Mutating a helical minibinder against a lactococcin 972 family bacteriocin

The site posed a problem of mixed chemistry. On the target, a lactococcin 972 family bacteriocin from the Terrabacteria group, a strand phenylalanine and a loop leucine lay among asparagine, threonine and serine residues. A binder had to cover the greasy side chains without stranding their polar neighbors away from water or hydrogen-bond partners.

Target sequence: MRKIKYGVATGAMLLMTLGAASPAMAWLHPGSSTQHPSSGGTWTYGFWNAKVRSYYTVNTSHGSSVKYNGDLVRSACTASGQRSTAEKFALNTSGATDTYYYRTC

Starting binder, 94 residues: SLLRRFIRKLRRLLKQGVPPEIAAEIEAIIRSIEITVADLDAELKSGKSTDETREENEREMFELAAKHIMKMLEKAGEAAAEPKRRFEEILRAL

Structure prediction before any mutation:
């Protein structure tokens, strides 16, 4: 039985947490955000420098993913201590969507 | 470079006229491409990329952007018929 932990973040969810006085609506979630998941490590994700990106580093086998307009890019399981990398060129256009994931393997 | 030539042609397309909503989207795409070009330049300069990888990344971004622009022009119908024809000429030239 394998143990899998994961987290999800979306652009729409982040807009809601910024409140009603947030900057003009963006379709993708601009900038990088960093979290420290309960599974440990450091998870950095978002849209910057023309790519949607999900990077995860933790002291166990792990991975990360990004979904852009329904298209999933999933990293391989990555060795303890190394950064997993999931990223894709993206355009911040009307109707674009972005979802970011991390996992342990 | 492919992306720099594409940007120049897109700016010319904007000057010739497109519906305002499409113009705003194309301007956003140009800014995204400019960021990509800067990022690819930095990767090549730092030794983290090769000419072959750079060319592959440029083509990927070009195809993504071209596909999106074509869809917008098609969706706009008759209002964008002339800009669509000019954009098709841009793609053939590149």
């Amino acid at each position: 039985m394998r143990k899998i932990k994961y987290g999800v973040a979306t652009g729409a969810m982040l807009l809601m947490t910024l409140g009603a006085a947030s900057p003009a609506m963006a379709w993708l979630h601009p900038g990088s955000s960093t979290q420290h998941p309960s599974s440990g490590g450091t998870w950095t994700y978002g849209f910057w420098n023309a790519k949607v990106r999900s990077y995860y580093t933790v002291n166990t086998s792990h991975g990360s993913s990004v979904k852009y307009n329904g298209d999933l890019v999933r990293s391989a399981c990555t060795a303890s201590g190394q950064r997993s990398t999931a990223e894709k060129f993206a355009l911040n256009t009307s109707g674009a969507t972005d979802t970011y994931y991390y996992r342990t393997c | 470079s492919l992306l720099r030539r594409f940007i120049r042609k897109l700016r010319r397309l904007l000057k010739q006229g497109v519906p305002p909503e499409i113009a705003a989207e194309i301007e956003a795409i140009i800014r995204s491409i400019e960021i990509t070009v800067a990022d690819l330049d930095a990767e090549l300069k730092s030794g983290k990329s090769t000419d072959e990888t750079r060319e592959e990344n440029e083509r990927e971004m070009f195809e993504l952007a071209a596909k999106h622009i074509m869809k917008m022009l098609e969706k706009a119908g008759e209002a964008a018929a002339e800009p669509k024809r000019r954009f098709e000429e841009i793609l053939r030239a590149l």

The binder met this surface with helices 2 and 3. Each round mutated the best design so far, called the baseline, and was compared with it. All structures and effects on binding were a prediction model's presumably reasonable guesses, and none was measured.

1. Ile29Gln replaced a helix 2 side chain that rested against target Leu91 and Thr93. Our model estimated that it greatly diminished binding. The binder could no longer be placed reliably, probably because a polar amide made a poor cover for the leucine.

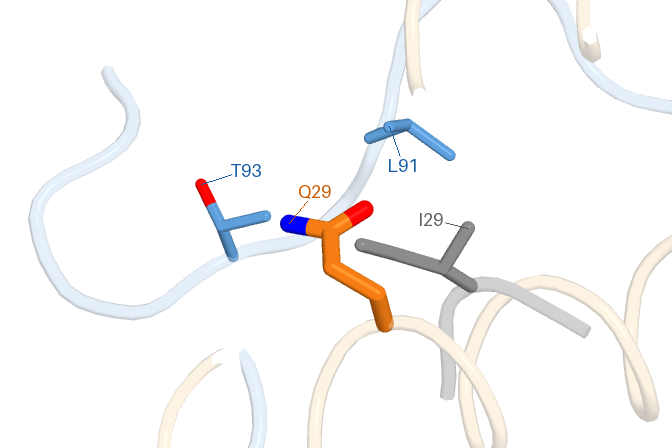
Ile29Gln, with the old side chain in gray, the new one in orange, and target Leu91 and Thr93 in blue. Dashes in these pictures mark polar contacts in a single prediction; a bond that most other predictions lack is treated as absent in the text.

2. Leu64Met altered a helix 3 residue that lay across target Phe89, Ala90 and Leu91. With methionine swapped in, the design ended up a weaker predicted binder. Its docking became uncertain. Both residues are hydrophobic, so leucine's branched, less flexible shape may have mattered.

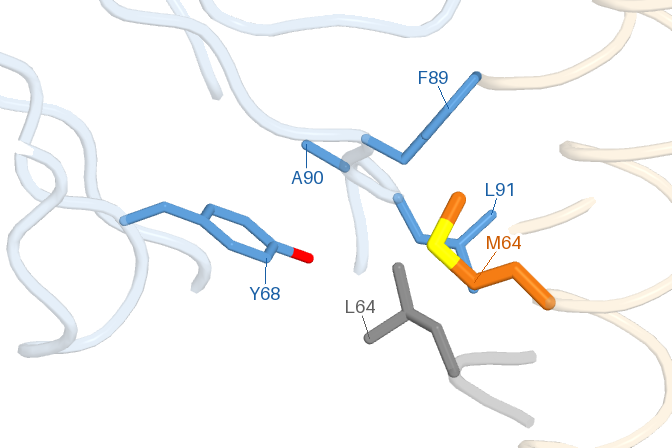
Leu64Met beside target Tyr68, Phe89, Ala90 and Leu91.

3. Leu64Gly removed that same side chain, while His68Arg changed a helix 3 contact with target Thr93. Given both, the model expected sharply diminished binding. No dependable complex emerged. Glycine could have left a cavity and loosened the helix, though arginine's share was not separable.

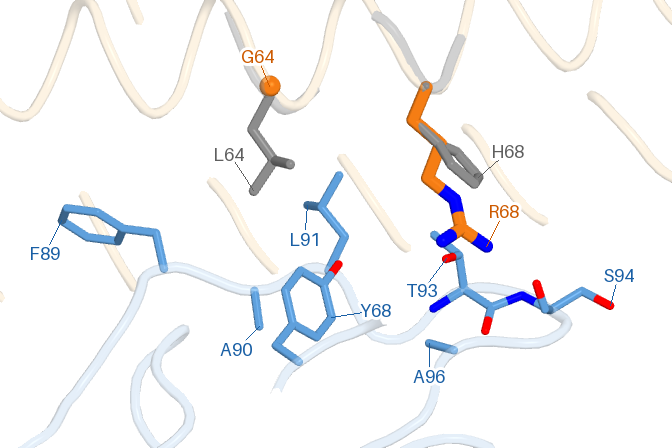
Leu64Gly and His68Arg, overlaid on the baseline pose, near target Phe89, Leu91 and Thr93.

4. Ala28Thr and Ile35His came together on helix 2, where Ala28 grazed target Asn92 and Ile35 leaned on target Asn49. What they did, basically, was leave predicted binding about where it was, and neither was kept. Thr28 still only grazed Asn92 and His35 found no lasting partner, suggesting that the isoleucine contact was dispensable.

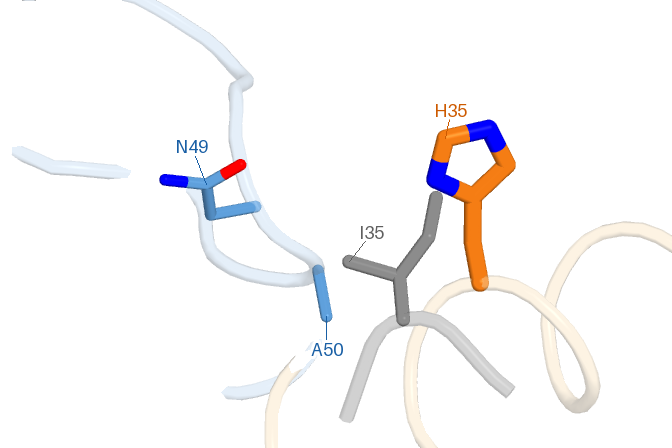
Ile35His beside target Asn49 and Ala50.

5. Leu64Trp and Ala65Trp enlarged helix 3 neighbors, the first covering target Phe89 through Leu91 and the second just brushing Leu91. The model estimated a large loss of binding. It settled on no clear arrangement, plausibly because two indole rings were too bulky for the space.

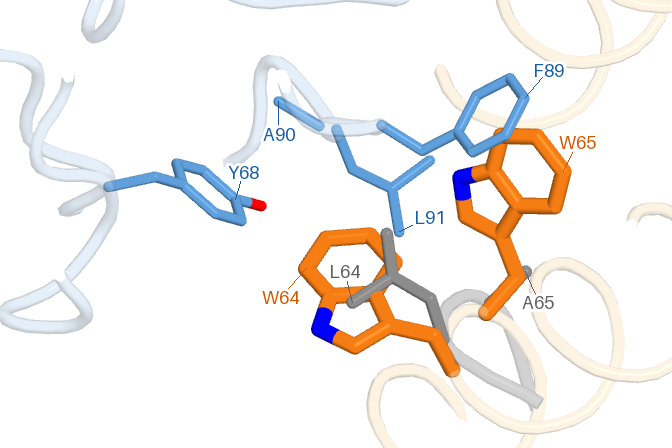
Leu64Trp and Ala65Trp, overlaid on the baseline pose, near target Phe89, Ala90 and Leu91.

6. Ile29Arg put a positive charge where isoleucine had met target Leu91 and Thr93. With arginine in place, the design came out a far weaker predicted binder. Its position on the target was unresolved. As with glutamine, the likely cost was losing a compact nonpolar partner for Leu91.

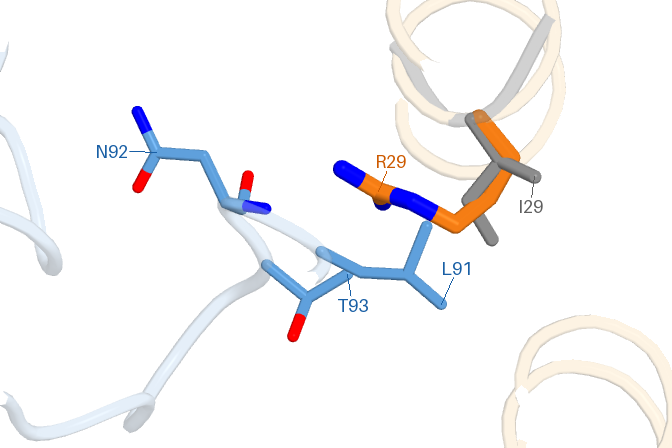
Ile29Arg, overlaid on the baseline pose, near target Leu91, Asn92 and Thr93.

7. Glu25Asn shortened a helix 2 residue hydrogen-bonded to the backbone of target Ser94, and His68Arg replaced the ring against target Thr93. Given this pair, the model expected diminished binding. The pose was unreliable. Asparagine may have fallen short of the backbone, but arginine could equally have been responsible.

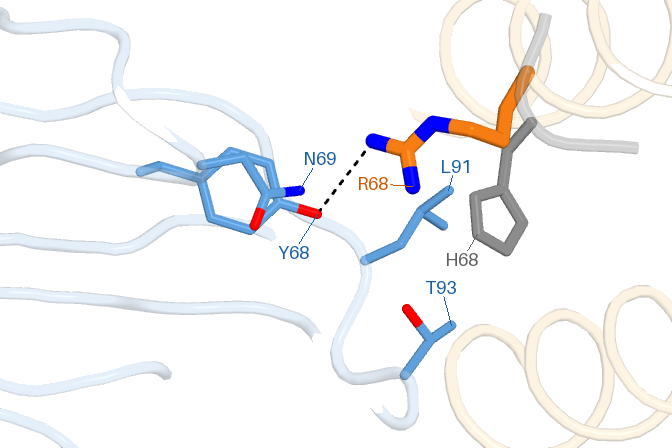
Binder His68Arg beside target Tyr68, Asn69, Leu91 and Thr93.

8. Ile35Leu reshaped the contact with target Asn49, and Met61Ala trimmed a helix 3 side chain spanning target Phe89 and Leu91. Their net effect was to reduce predicted binding. No convincing complex formed. Uncovering the hydrophobic pair seemed the likelier cause, although neither mutation was tested alone.

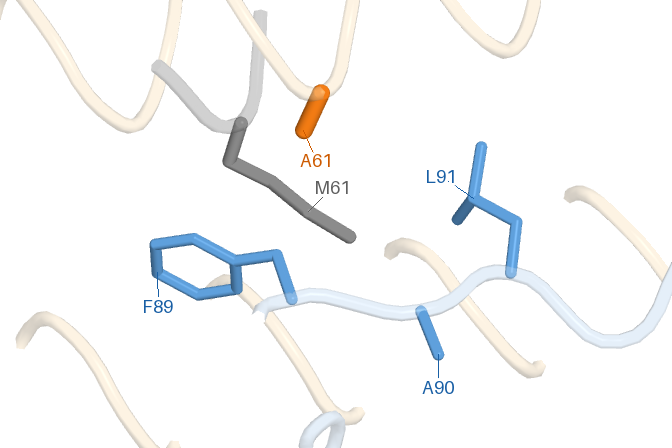
Met61Ala beside target Phe89, Ala90 and Leu91.

9. Ile29Glu and Ile35Tyr replaced two isoleucines, the first against target Leu91 and Thr93, the second against Asn49. Our model estimated that binding fell steeply. It could not seat the binder with confidence. Tyrosine's role was unknown, but a third polar replacement at position 29 fitted the inferred need for hydrocarbon there.

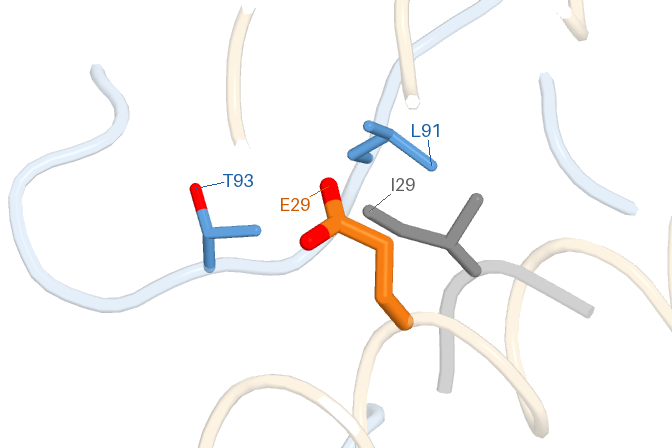
Ile29Glu beside target Leu91 and Thr93.

10. Glu60Ser and Met61Leu changed adjacent helix 3 residues that touched target Phe89, with Met61 also reaching Leu91. With both swapped in, the design ended up a weaker predicted binder. Its placement was doubtful, perhaps because the shorter side chains enclosed the phenyl ring less well.

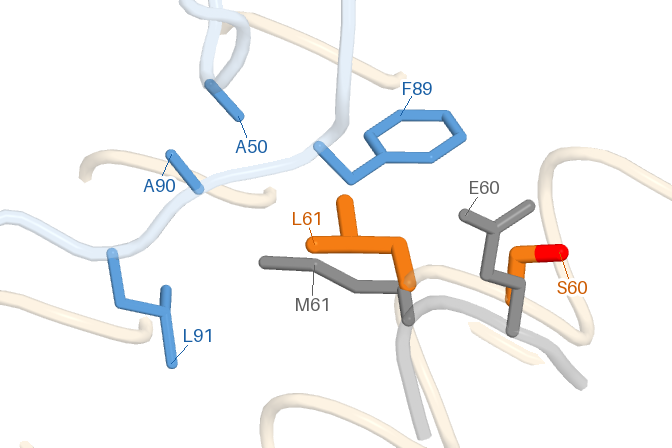
Glu60Ser and Met61Leu beside target Ala50, Phe89, Ala90 and Leu91.

11. Ser32Phe enlarged a small helix 2 residue that only skimmed target Ala50, Leu91 and Asn92. Given phenylalanine, the model expected poorer binding. No well-defined pose remained, and the ring may have crowded the target loops.

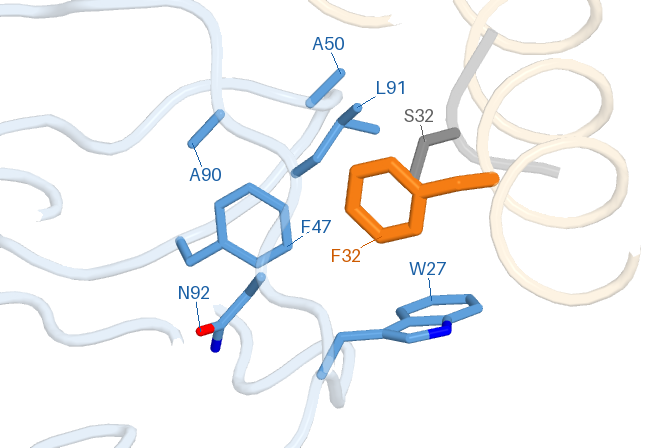
Ser32Phe among target Trp27, Phe47, Ala50, Leu91 and Asn92.

12. Ser32Asp gave a short acidic side chain to the same position, at the fringe of target Ala50, Leu91 and Asn92. What it did was greatly boost predicted binding, and it entered the baseline. Asp32 now sat firmly against Leu91. That contact alone hardly explained the gain, though the carboxylate may also have suited the loop's backbone amides.

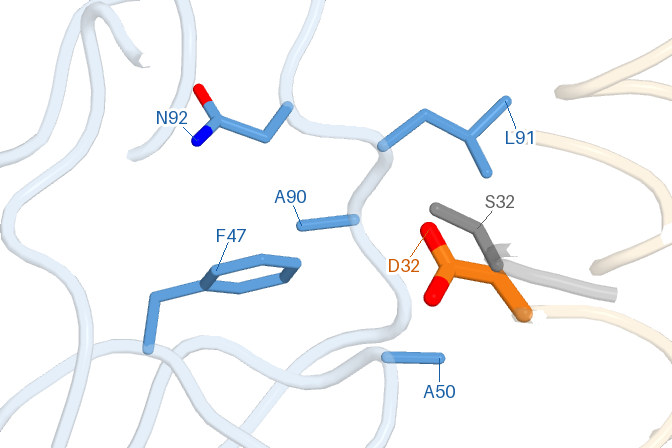
Ser32Asp among target Phe47, Ala50, Leu91 and Asn92.

13. Met61Phe put a ring where methionine had spanned target Phe89 and Leu91. The model estimated much weaker binding than for the new baseline. Phe61 kept both partners and added target Ala50, while binder His68 reached Leu91. The added contacts did not explain the loss; possibly the rigid ring fitted less comfortably than a pliable chain.

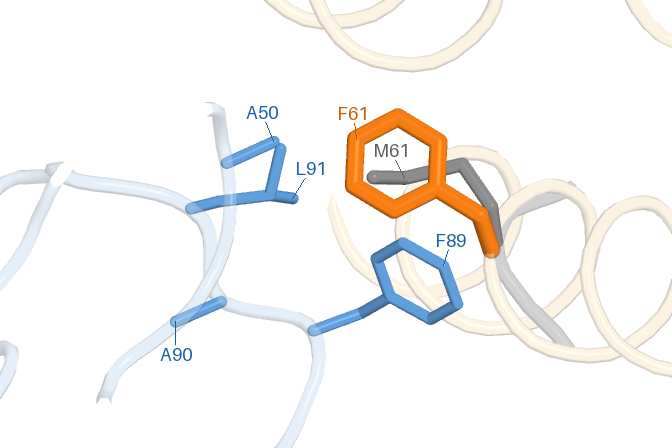
Met61Phe beside target Ala50, Phe89, Ala90 and Leu91.

14. Asp32Thr exchanged the acid against target Leu91 for a neutral, branched residue. With threonine there, the design became a weaker predicted binder. Thr32 touched target Ala50 and Leu91, but binder Met61 lost its hold on Leu91. Taken with serine and phenylalanine, this suggested a preference for aspartate's charge or shape.

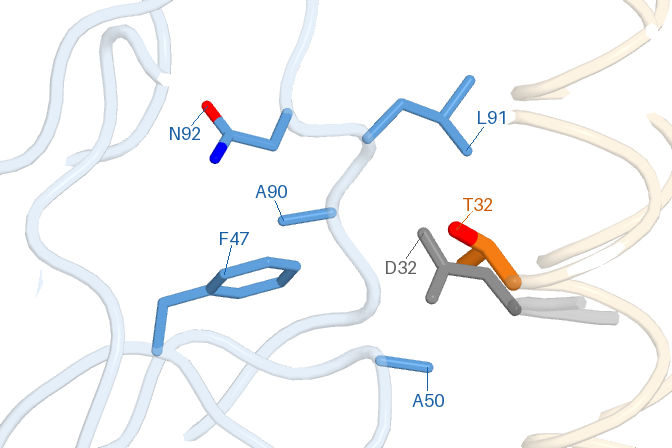
Asp32Thr among target Phe47, Ala50, Leu91 and Asn92.

15. Ile35Gln placed an amide where isoleucine had leaned on target Asn49. Given glutamine, the model expected diminished binding. Gln35 retained that contact, and Asp39 on binder helix 2 gained a salt bridge with target Arg53, so the contacts offered no clear reason for the decline.

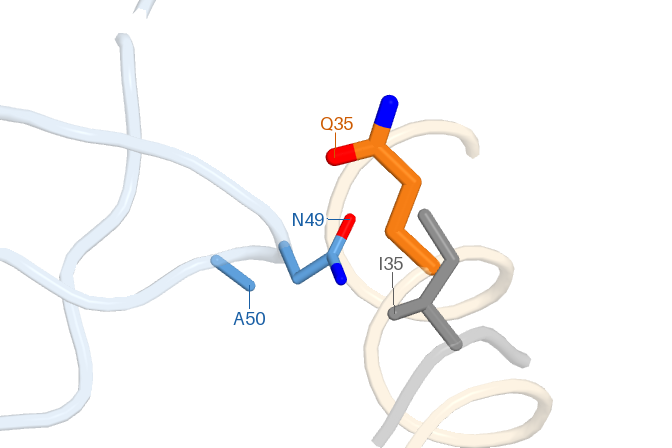
Ile35Gln beside target Asn49 and Ala50.

16. Glu60Phe and Met61Val revisited the pair on target Phe89, where Met61 also met Leu91. Together they cut predicted binding severely. Phe60 lay against target Lys88 and Phe89, and Val61 kept only Phe89. New contacts appeared elsewhere, including a salt bridge from binder Glu43 to target Lys51, but binder Ile29 left Leu91 and binder Leu64 left Phe89 and Ala90. Gains at the rim apparently could not repay a disturbed center.

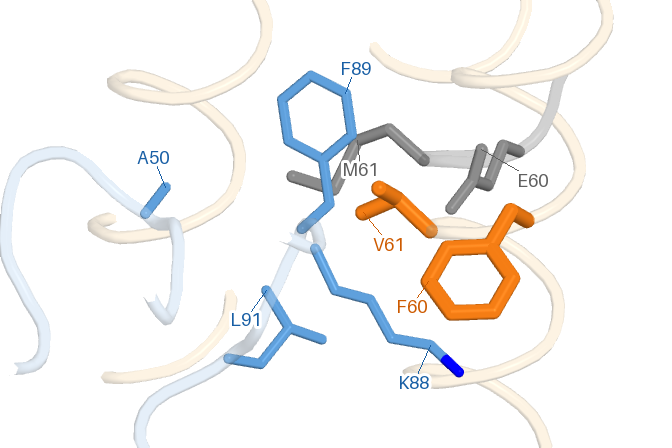
Glu60Phe and Met61Val beside target Ala50, Lys88, Phe89 and Leu91.

17. Asp39Ala and Ala65Gly shrank residues in glancing contact with target Asn49 and Leu91, respectively. Our model estimated essentially unchanged binding, and the baseline stood. Ala39 had no persistent partner, Gly65 stayed marginal, and binder Glu25 settled against target Ser94. Neither original side chain seemed to contribute much in this setting.

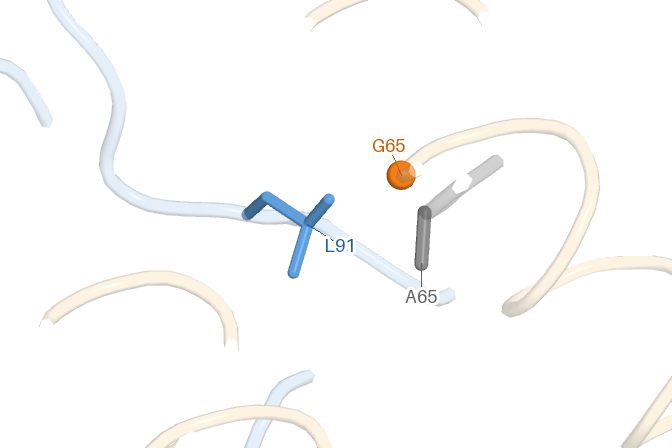
Ala65Gly beside target Leu91.

18. Ile35Asn made the residue against target Asn49 polar, and Ala65Tyr enlarged the one brushing target Leu91. With both swapped in, the design ended up a far weaker predicted binder. No trustworthy pose was found. Crowding at position 65 would also fit round 5, but neither round isolated it.

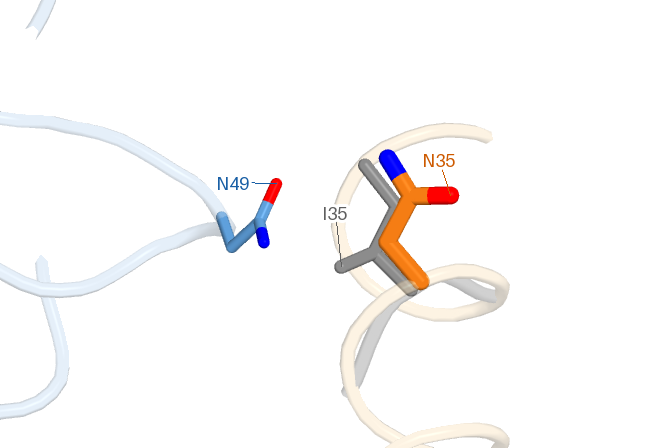
Ile35Asn, overlaid on the baseline pose, near target Asn49.

19. Ile35Ala trimmed the side chain against target Asn49, and His68Lys replaced the ring against target Thr93. Given both, the model expected improved binding, and they were kept. Ala35 still met Asn49, while Lys68 lay against target Leu91. Binder Glu25 pressed against target Ser94, and binder Asp39 touched Asn49 and formed a salt bridge with target Arg53. Alanine may have let helix 2 approach more closely while lysine's methylenes covered the leucine, but the credit could not be divided.

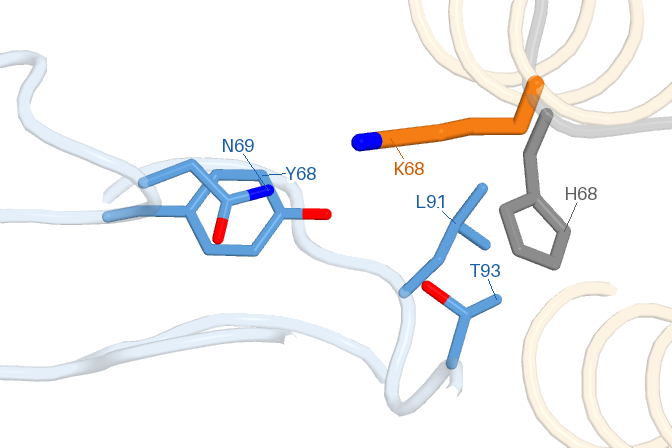
Binder His68Lys beside target Tyr68, Asn69, Leu91 and Thr93.

The best design came from round 19 and carried Ser32Asp, Ile35Ala and His68Lys. Its predicted binding was far better than that of the start. In its confidently modelled interface, Asp32 hydrogen-bonded to the backbone of target Asn92, a plausible reason for the value of that acid.

Final sequence: SLLRRFIRKLRRLLKQGVPPEIAAEIEAIIRDIEATVADLDAELKSGKSTDETREENEREMFELAAKKIMKMLEKAGEAAAEPKRRFEEILRAL

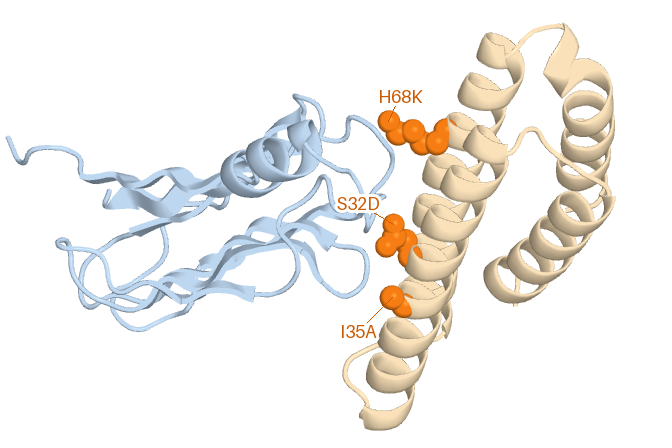
The final complex, with the target in pale blue, the binder in pale orange and the side chains that differ from the start as orange spheres.

Overall, the predictions favored a closely fitted hydrophobic cover for target Phe89 and Leu91. On the binder, that meant branched, nonpolar Ile29 and Leu64 around a flexible Met61, with Thr36, Asn57 and Glu60 also lining Phe89. Every variant that altered position 29, 61 or 64 fared worse, even with hydrophobic replacements.

Around that center, they favored acids able to reach the target's loop backbone: binder Glu25 for Ser94 and, on the clearest evidence, binder Asp32 for Asn92. A small residue at binder position 35 and lysine at 68 were favored as a pair. The accompanying salt bridge to target Arg53 was no guarantee, since it also appeared in a poorer variant. The predictions argued against polar residues at binder position 29, aromatic rings at 32 and 61 and, less certainly, bulk at 64 and 65, as well as any extra contact won at the expense of the central packing.